Engineer: The target is a pentatricopeptide repeat-containing protein from Chlamydomonadales: MQVTPPPQTCGRCIRAGRESRPFTTIRPVRCEPHVCRARLQADAGQSEEERISSARAEVTKRIKSHGAAGRVRDAISALASLANLGIQPDTPAATALVQACSRDMDLAQSIFDEMFGELLTPDEVSFAVLLRGYGALNPPDWPRIDATLTTMRMKYGIEPTAVSFNALLEVCCRTSDIDRGQDIIDRMAADGVEPDEFTEEVVARRRVLRSYLRKTLL

The starting nanobody, numbered sequentially along its chain, is: EVKLVESGGGLVQPGGSLRLSCAASGFVFDLYPMGWYRQTPGKQRDLVADINGDGKTNYGDSVKGRFTISRDNTKNTVYLQMNSLKPEDTAVYYCARGKLPPSSTEKYWGQGTQVTVSS

Predicted complex (target, then binder):
């Protein structure tokens, strides 16, 4: 690994097209070269951290793009490409892959189970991707939604916030399951979870749930 | 459960060819590097070839130019095309699923298939 400092620029510069030069000469000044292509390698450890962070971000972006286009195998290959660089995936990349696979929830769950374990810890957003995926089925897979919530709480110690409750309310609003939606709002209140700006948006199209939310959590 | 099933081994004369196959199940195949290793009695398993999920390959020095590893992610199968076989290629050949960071996933081995090269 070679470190070179940046060359100095000396200033002289460029001359505009205005040419009203005095007498003296044209100096082939110089201006120096420079040299410098000293790149920012002041610390190999920092350069390595930047390489890892940049590769993870690039892969996460590719995963999201492939997932939006329905190219599931390309999304998986994008995550797998980090191994060519000796780079471990991070939680955002793994979460993006789970979401990219959510048209096939058996696959999405398999990806979740394989990526999250001893070294990589899921967060509430990772679980919300599963909740939304199971909730988008027809009919929604409430047993697996309940199992996902239990795993989140019991195995990982993650208590639901508005993030999780919004995902559940979204399912109820899509399917017009008013009774379950009211039960979910009651559970938000019992757990002391405050609605966020997205919570009202989620229930906006179901007047009964919107009114119940305002009555119960205000 | 992870399952790796090798096939295609056998007896072949020097200069001949064989194609090994390894059918994989029980995991997300595309995500994992896969490889072929070989072992003679009394020795450690040596890398023959491996292939990452996106298709990048690596070969042991003694087989470069003669062997080709490939994978078909739609069939969950990895192949080893072995050409110009020599008596020293005689070994039990094992299919392996490589490690997948960040998990502590261990390398997983098939049962092996015998390749014998003799006249």

Analyst: Every structure and every effect of a substitution here is inferred from computational prediction, not measured.

Engineer: The first mutant is D30G/K56T. The binder's D30, in CDR1, forms a salt bridge with target R73 and rests on I76, while K56, in CDR2, lies against target N84. Could the pair weaken the predicted interaction?

Analyst: Unlikely; it is expected to strengthen it, and this mutant becomes the parent. The pose shifts, G30 only grazes target I76 and A80, and T56 hydrogen-bonds to target N84. Binder N52 gains a hydrogen bond to the target's A80 backbone and framework T74 meets target R73, though binder P102 leaves target L119. Smaller side chains may let CDR2 settle closer, but neither substitution can be credited alone.

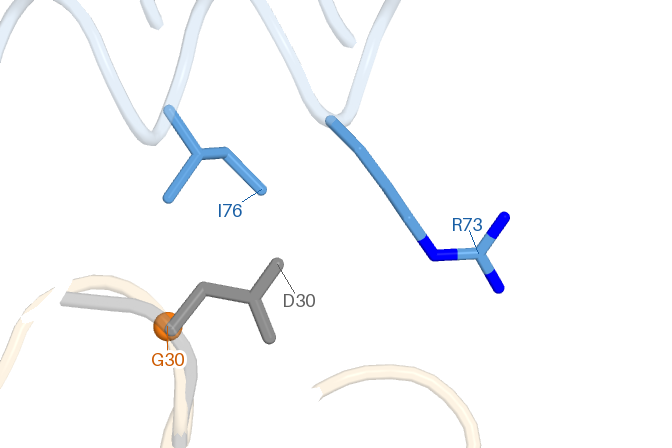
D30G is shown with the old side chain in gray, the new residue in orange, and target R73 and I76 in blue. Dashes in these pictures mark polar contacts in a single prediction; the text counts only contacts that most of the models share.

Engineer: In this parent, Y32 in CDR1 hydrogen-bonds to target E114. In CDR3, P101 touches target A83 and E106 has no lasting contact. Judge Y32R/P101N/E106D: does predicted binding drop?

Analyst: No, it climbs in the prediction, so all three carry forward. In a shifted pose, R32 forms a salt bridge with target E114, N101 lies against target Q88 and L119, and D106 stays unengaged. Binder V28 loses target L107, and binder K99 loses a salt bridge to target E118. This comparison cannot say which substitution helps.

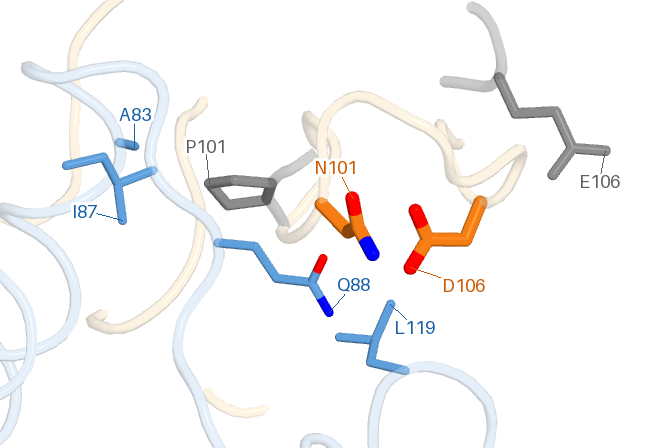
P101N and E106D are shown with target A83, I87, Q88 and L119.

Engineer: The parent's N52, in CDR2, hydrogen-bonds to target N84 and the A80 backbone, and its N101 contacts target Q88 and L119. Is modelled binding preserved in N52D/N101Q?

Analyst: No, it is predicted to be greatly reduced, and the parent stays. The binder docks differently, with D52 disengaged and Q101 against target A190. Aspartate lacks asparagine's side-chain hydrogen-bond donor, which may undo the CDR2 anchor, although N101Q could contribute.

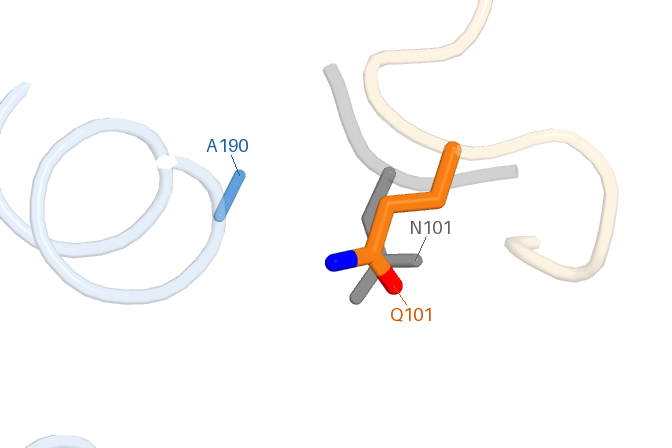
N101Q is shown near target A190, with the parent laid onto the mutant's pose.

Engineer: F27P/N52G/G53A also replaces the hydrogen-bonding N52. Binder F27 just brushes target E114, and binder G53 skims target S77 and A80. Would one anticipate lower predicted affinity than the parent's?

Analyst: Yes, far weaker binding is predicted, and no reliable placement emerges. Glycine cannot make N52's side-chain bonds, proline restricts the CDR1 backbone, and alanine adds bulk beside a target helix. Any of these might be responsible.

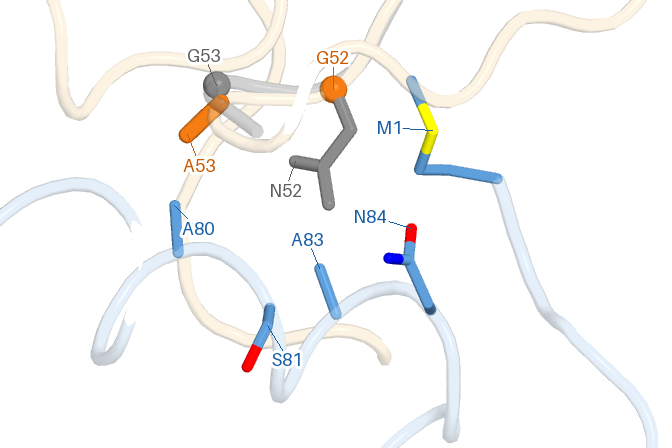
N52G and G53A are laid onto the parent's pose, near target A80, S81, A83 and N84.

Engineer: Binder I51, in CDR2, makes no consistent contact with the target. Could I51L weaken the modelled interaction?

Analyst: Yes, it is predicted to weaken it severely, leaving the docking uncertain. The contacts do not explain this. Perhaps isoleucine's branching supports the loop that presents the neighbouring N52.

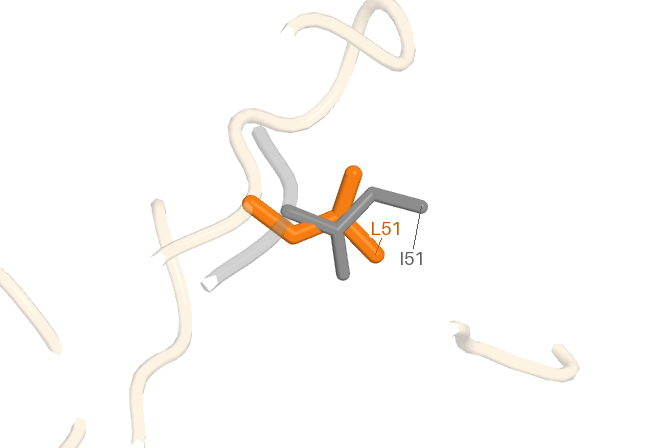
I51L is shown with no target residue close enough to draw.

Engineer: The parent's R32 lies against target E114 and pairs with its charge. Judge R32Y: does computed binding drop?

Analyst: No, computed binding climbs, and this is the new parent. Y32 hydrogen-bonds to target E114 again. Binder V28 regains target L107 and P102 picks up target G86 and I87, while N101 eases away from target Q88 and L119. The rigid ring may seat CDR1 better than flexible arginine does, despite giving up a salt bridge. The earlier gain therefore seems to come from P101N/E106D.

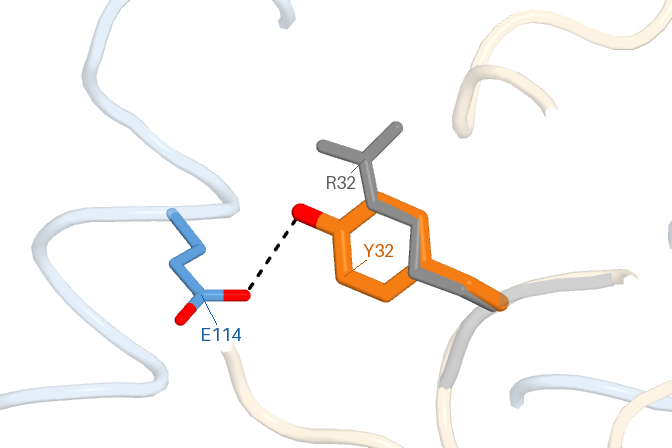
R32Y is shown beside target E114.

Engineer: Binder L31, in CDR1, rests against I76 on a target helix. Is predicted binding preserved in L31F?

Analyst: No, it is sharply reduced in the prediction, with no dependable pose. Both side chains are hydrophobic, so shape is the likely problem: a broad, flat ring may not fit where leucine does.

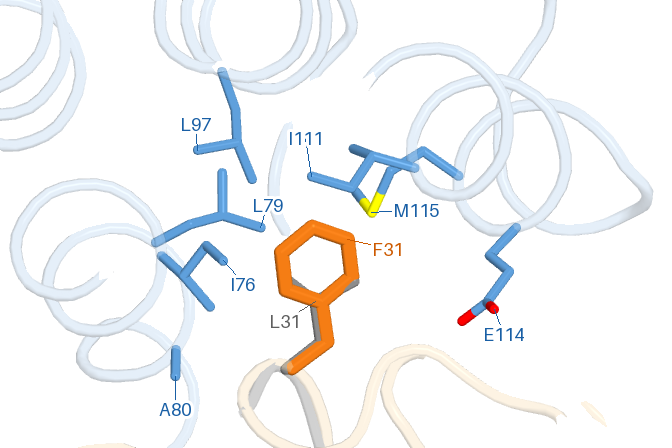
L31F is laid onto the parent's pose, among target I76, L79, A80, L97, I111, E114 and M115.

Engineer: In CDR3, N101 now lightly touches target Q88 and L119, while P102 lies along the target loop at G86, I87 and Q88. Is N101T/P102F expected to bind less well than the parent?

Analyst: Yes, much weaker binding is expected. T101 settles against target Q88 and L119, but F102 finds no stable partner. Proline's compact ring may both shape CDR3 and match that loop, though its role is not isolated here.

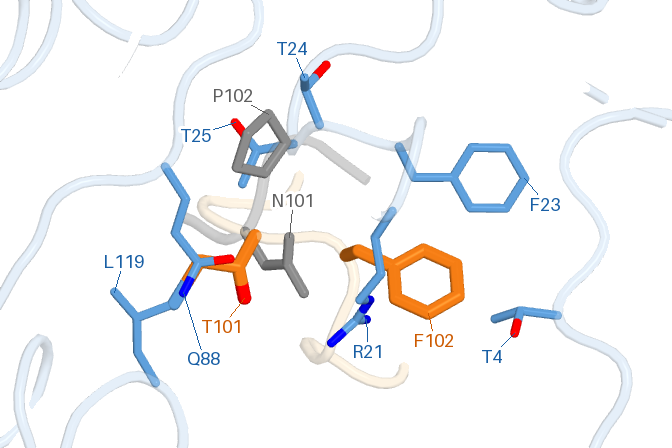
N101T and P102F are shown with target residues including F23, Q88 and L119, with the parent laid onto the mutant's pose.

Engineer: Binder Y32 hydrogen-bonds to target E114. Could Y32F weaken the predicted interaction?

Analyst: Yes, it is expected to weaken it greatly. The pose shifts, F32 meets target D183 instead, and binder P102 loses target I87. Only a hydroxyl is removed, which suggests that its bond to the target's carboxylate helps position the binder.

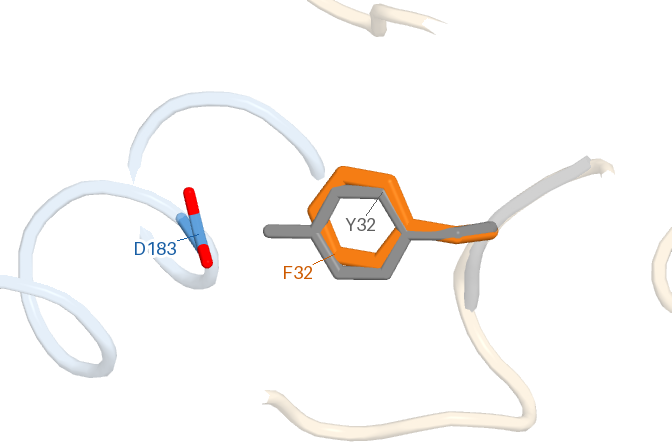
Y32F is shown near target D183, with the parent laid onto the mutant's pose.

Engineer: Judge Y32V, which replaces the same partner of target E114: does modelled binding drop?

Analyst: Yes, modelled binding drops steeply, and the binder has no convincing placement. Valine is short and nonpolar. Tyrosine and arginine can both donate a hydrogen bond to target E114, whereas the phenylalanine and valine side chains cannot, so this position appears to need a donor with enough reach.

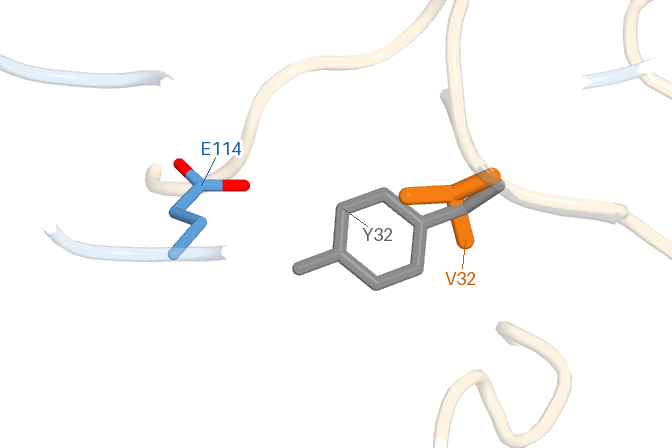
Y32V is laid onto the parent's pose beside target E114.

Engineer: Binder V28, in CDR1, nestles among target L107, S110, I111 and E114, with a backbone hydrogen bond to E114. Binder T56 touches and hydrogen-bonds to target N84. Is computed binding preserved in V28I/T56S?

Analyst: No, it is predicted to be far lower. The pose moves and I28 contacts only target E114, while S56 keeps the bond to target N84 but loses the packing. The first site may be too tight for an extra carbon and the second may miss threonine's methyl, but the effects cannot be separated.

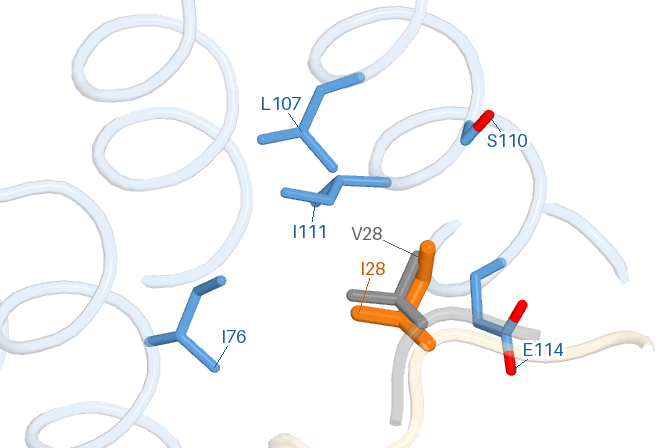
V28I is shown with target I76, L107, S110, I111 and E114.

Engineer: Binder F27 has only glancing contact with target E114, as G53 does with target S77 and A80. Would one anticipate lower computed affinity for F27P/G53L than for the parent?

Analyst: Yes, a large loss is predicted, with no trustworthy pose. Leucine may crowd the target helix, or proline may distort CDR1.

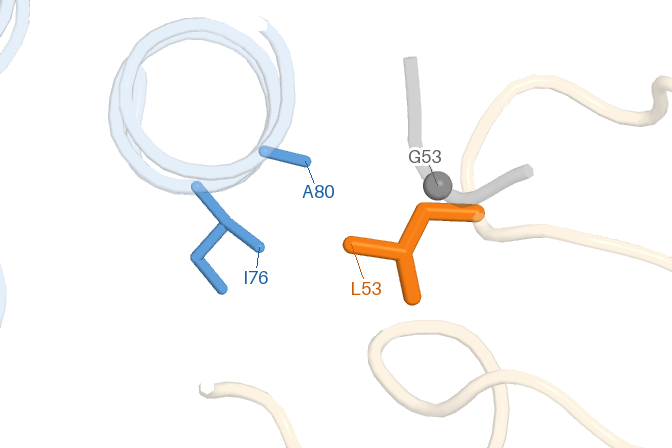
G53L is shown near target I76 and A80.

Engineer: Could G53M alone, at that binder glycine beside target S77 and A80, weaken the modelled interaction?

Analyst: Yes, it is predicted to weaken it drastically, and the docking is unresolved. The loop probably needs glycine's small size or backbone freedom. That also fits the alanine and leucine mutants, although they carry other substitutions.

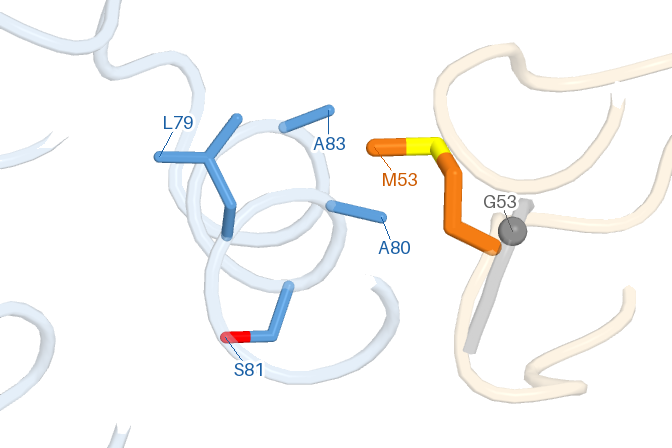
G53M is laid onto the parent's pose, near target L79, A80, S81 and A83.

Engineer: Binder G30 grazes target I76 and A80, L31 leans on target I76, and N52 bonds to target A80 and N84. Judge G30K/L31Q/N52H: does predicted binding drop?

Analyst: Yes, it falls a long way in the prediction, and no clear pose remains. Lysine adds bulk and charge, glutamine makes a hydrophobic contact polar, and histidine changes the hydrogen-bond geometry. Each is a plausible cause.

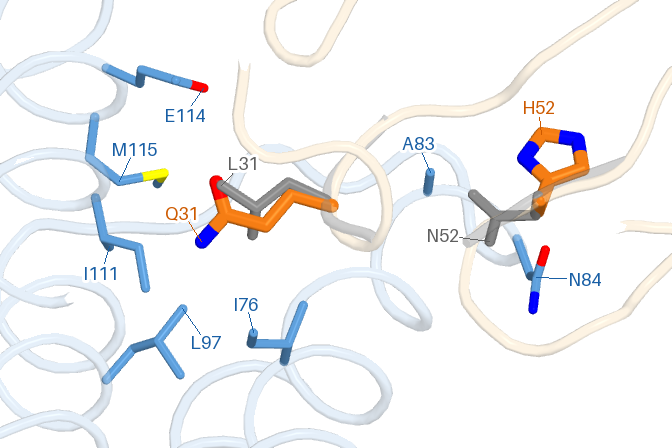
L31Q and N52H are laid onto the parent's pose, with target residues including I76, A83, N84 and I111.

Engineer: Binder L31 contacts target I76, L100 in CDR3 contacts target L119, and P102 contacts target G86 through Q88. Is modelled binding preserved in L31E/L100I/P102R?

Analyst: No, it is expected to be heavily reduced, and the binder cannot be placed reliably. Putting charges at two nonpolar contact positions is probably costly, while the effect of L100I is unknown.

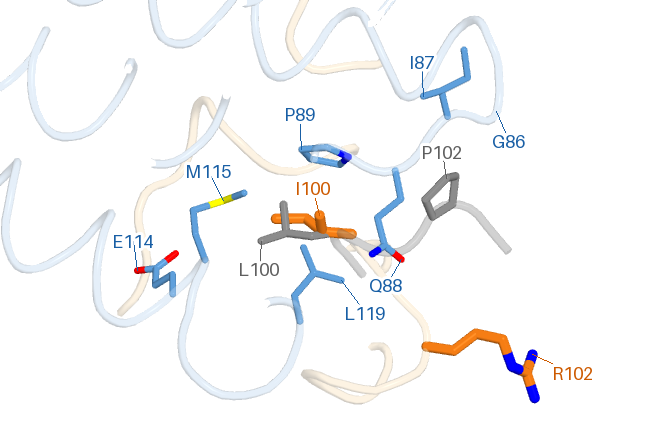
L100I and P102R are laid onto the parent's pose, with target residues including G86, I87, Q88 and L119.

Engineer: L31E/D54A/L100Q changes the same two leucines, which face target I76 and L119. It also replaces D54 in CDR2, which touches target S81 and hydrogen-bonds to N84. Would one anticipate a fall in modelled affinity?

Analyst: Yes, far weaker binding is predicted. The binder lands elsewhere, with E31 against target M154, Q100 making backbone hydrogen bonds with target R153 and R187, and A54 unengaged. Losing two hydrophobic contacts and a hydrogen bond together may make the original site unfavorable.

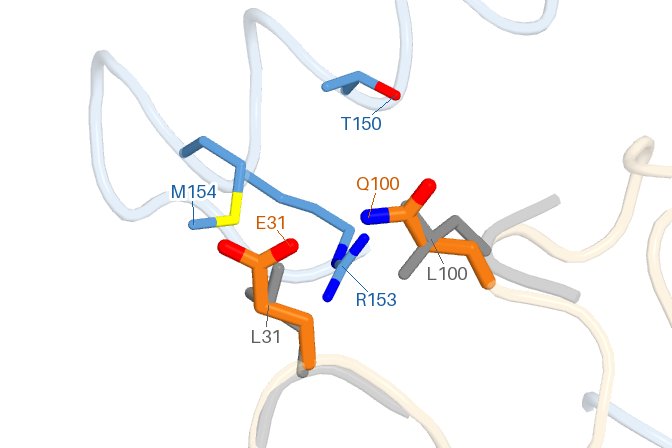
L31E and L100Q are shown with target T150, R153 and M154, with the parent laid onto the mutant's pose.

Engineer: Binder N101 only brushes target Q88 and L119. Could N101L weaken the predicted interaction?

Analyst: Yes, it is expected to weaken it greatly. In a shifted pose, L101 lies against target P89 and L119, and binder S103 also reaches L119. However, binder L100 loses target L119, and P102 loses target G86 and I87. The new leucine seems to gain contact at its neighbours' expense.

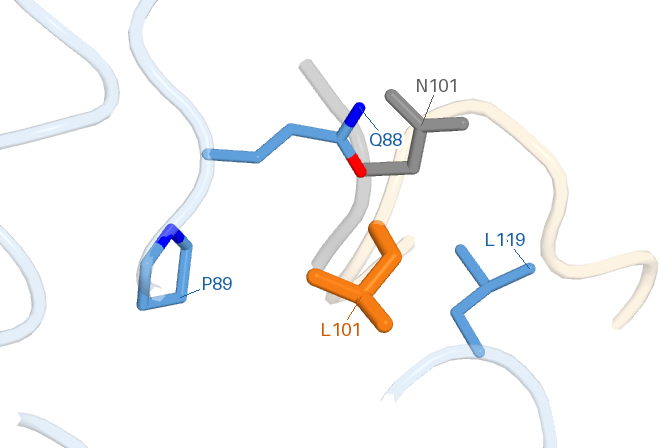
N101L is shown with target Q88, P89 and L119.

Engineer: Which design ranks best overall?

Analyst: It is the parent left by R32Y, which differs from the start by D30G/K56T/P101N/E106D. It is predicted to bind far better than the start, with moderate confidence in its interface. Its sequence is: EVKLVESGGGLVQPGGSLRLSCAASGFVFGLYPMGWYRQTPGKQRDLVADINGDGTTNYGDSVKGRFTISRDNTKNTVYLQMNSLKPEDTAVYYCARGKLNPSSTDKYWGQGTQVTVSS

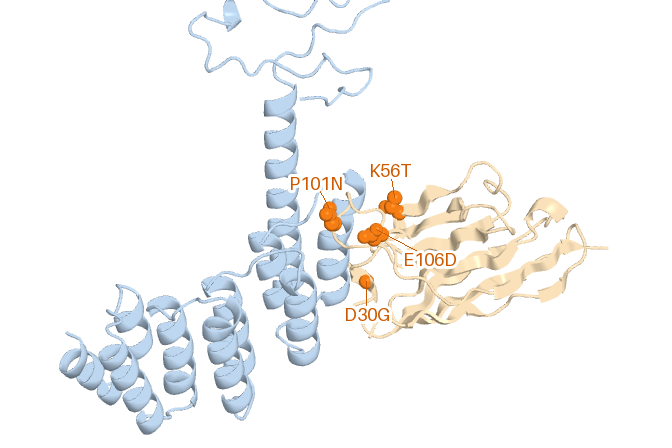
The final complex is shown with the target in pale blue, the binder in pale orange, and side chains that differ from the start as orange spheres.

Engineer: What does this target want from a binder?

Analyst: In CDR1, the predictions favor a compact V28 against target L107, S110, I111 and E114, an aliphatic L31 on target I76, and Y32 offering its hydroxyl to target E114. In CDR2, they favor short polar side chains, N52, D54 and T56, hydrogen-bonding to target N84, with glycine at 53 and isoleucine at 51. In CDR3, they favor nonpolar L100 on target L119 and P102 along target G86 through Q88. Framework T74 adds contact with target R73. Binder G30 and D106 accompany gains but are never tested alone.

The predictions argue against bulk at binder position 53, phenylalanine at 31, a nonpolar side chain at 32, and leucine at 51 or 101. Combined mutants suggest, less firmly, avoiding charge at 31 and 102 and leaving V28 and N52 alone. Close fit appears to matter enough here that even a conservative substitution can carry a large predicted cost.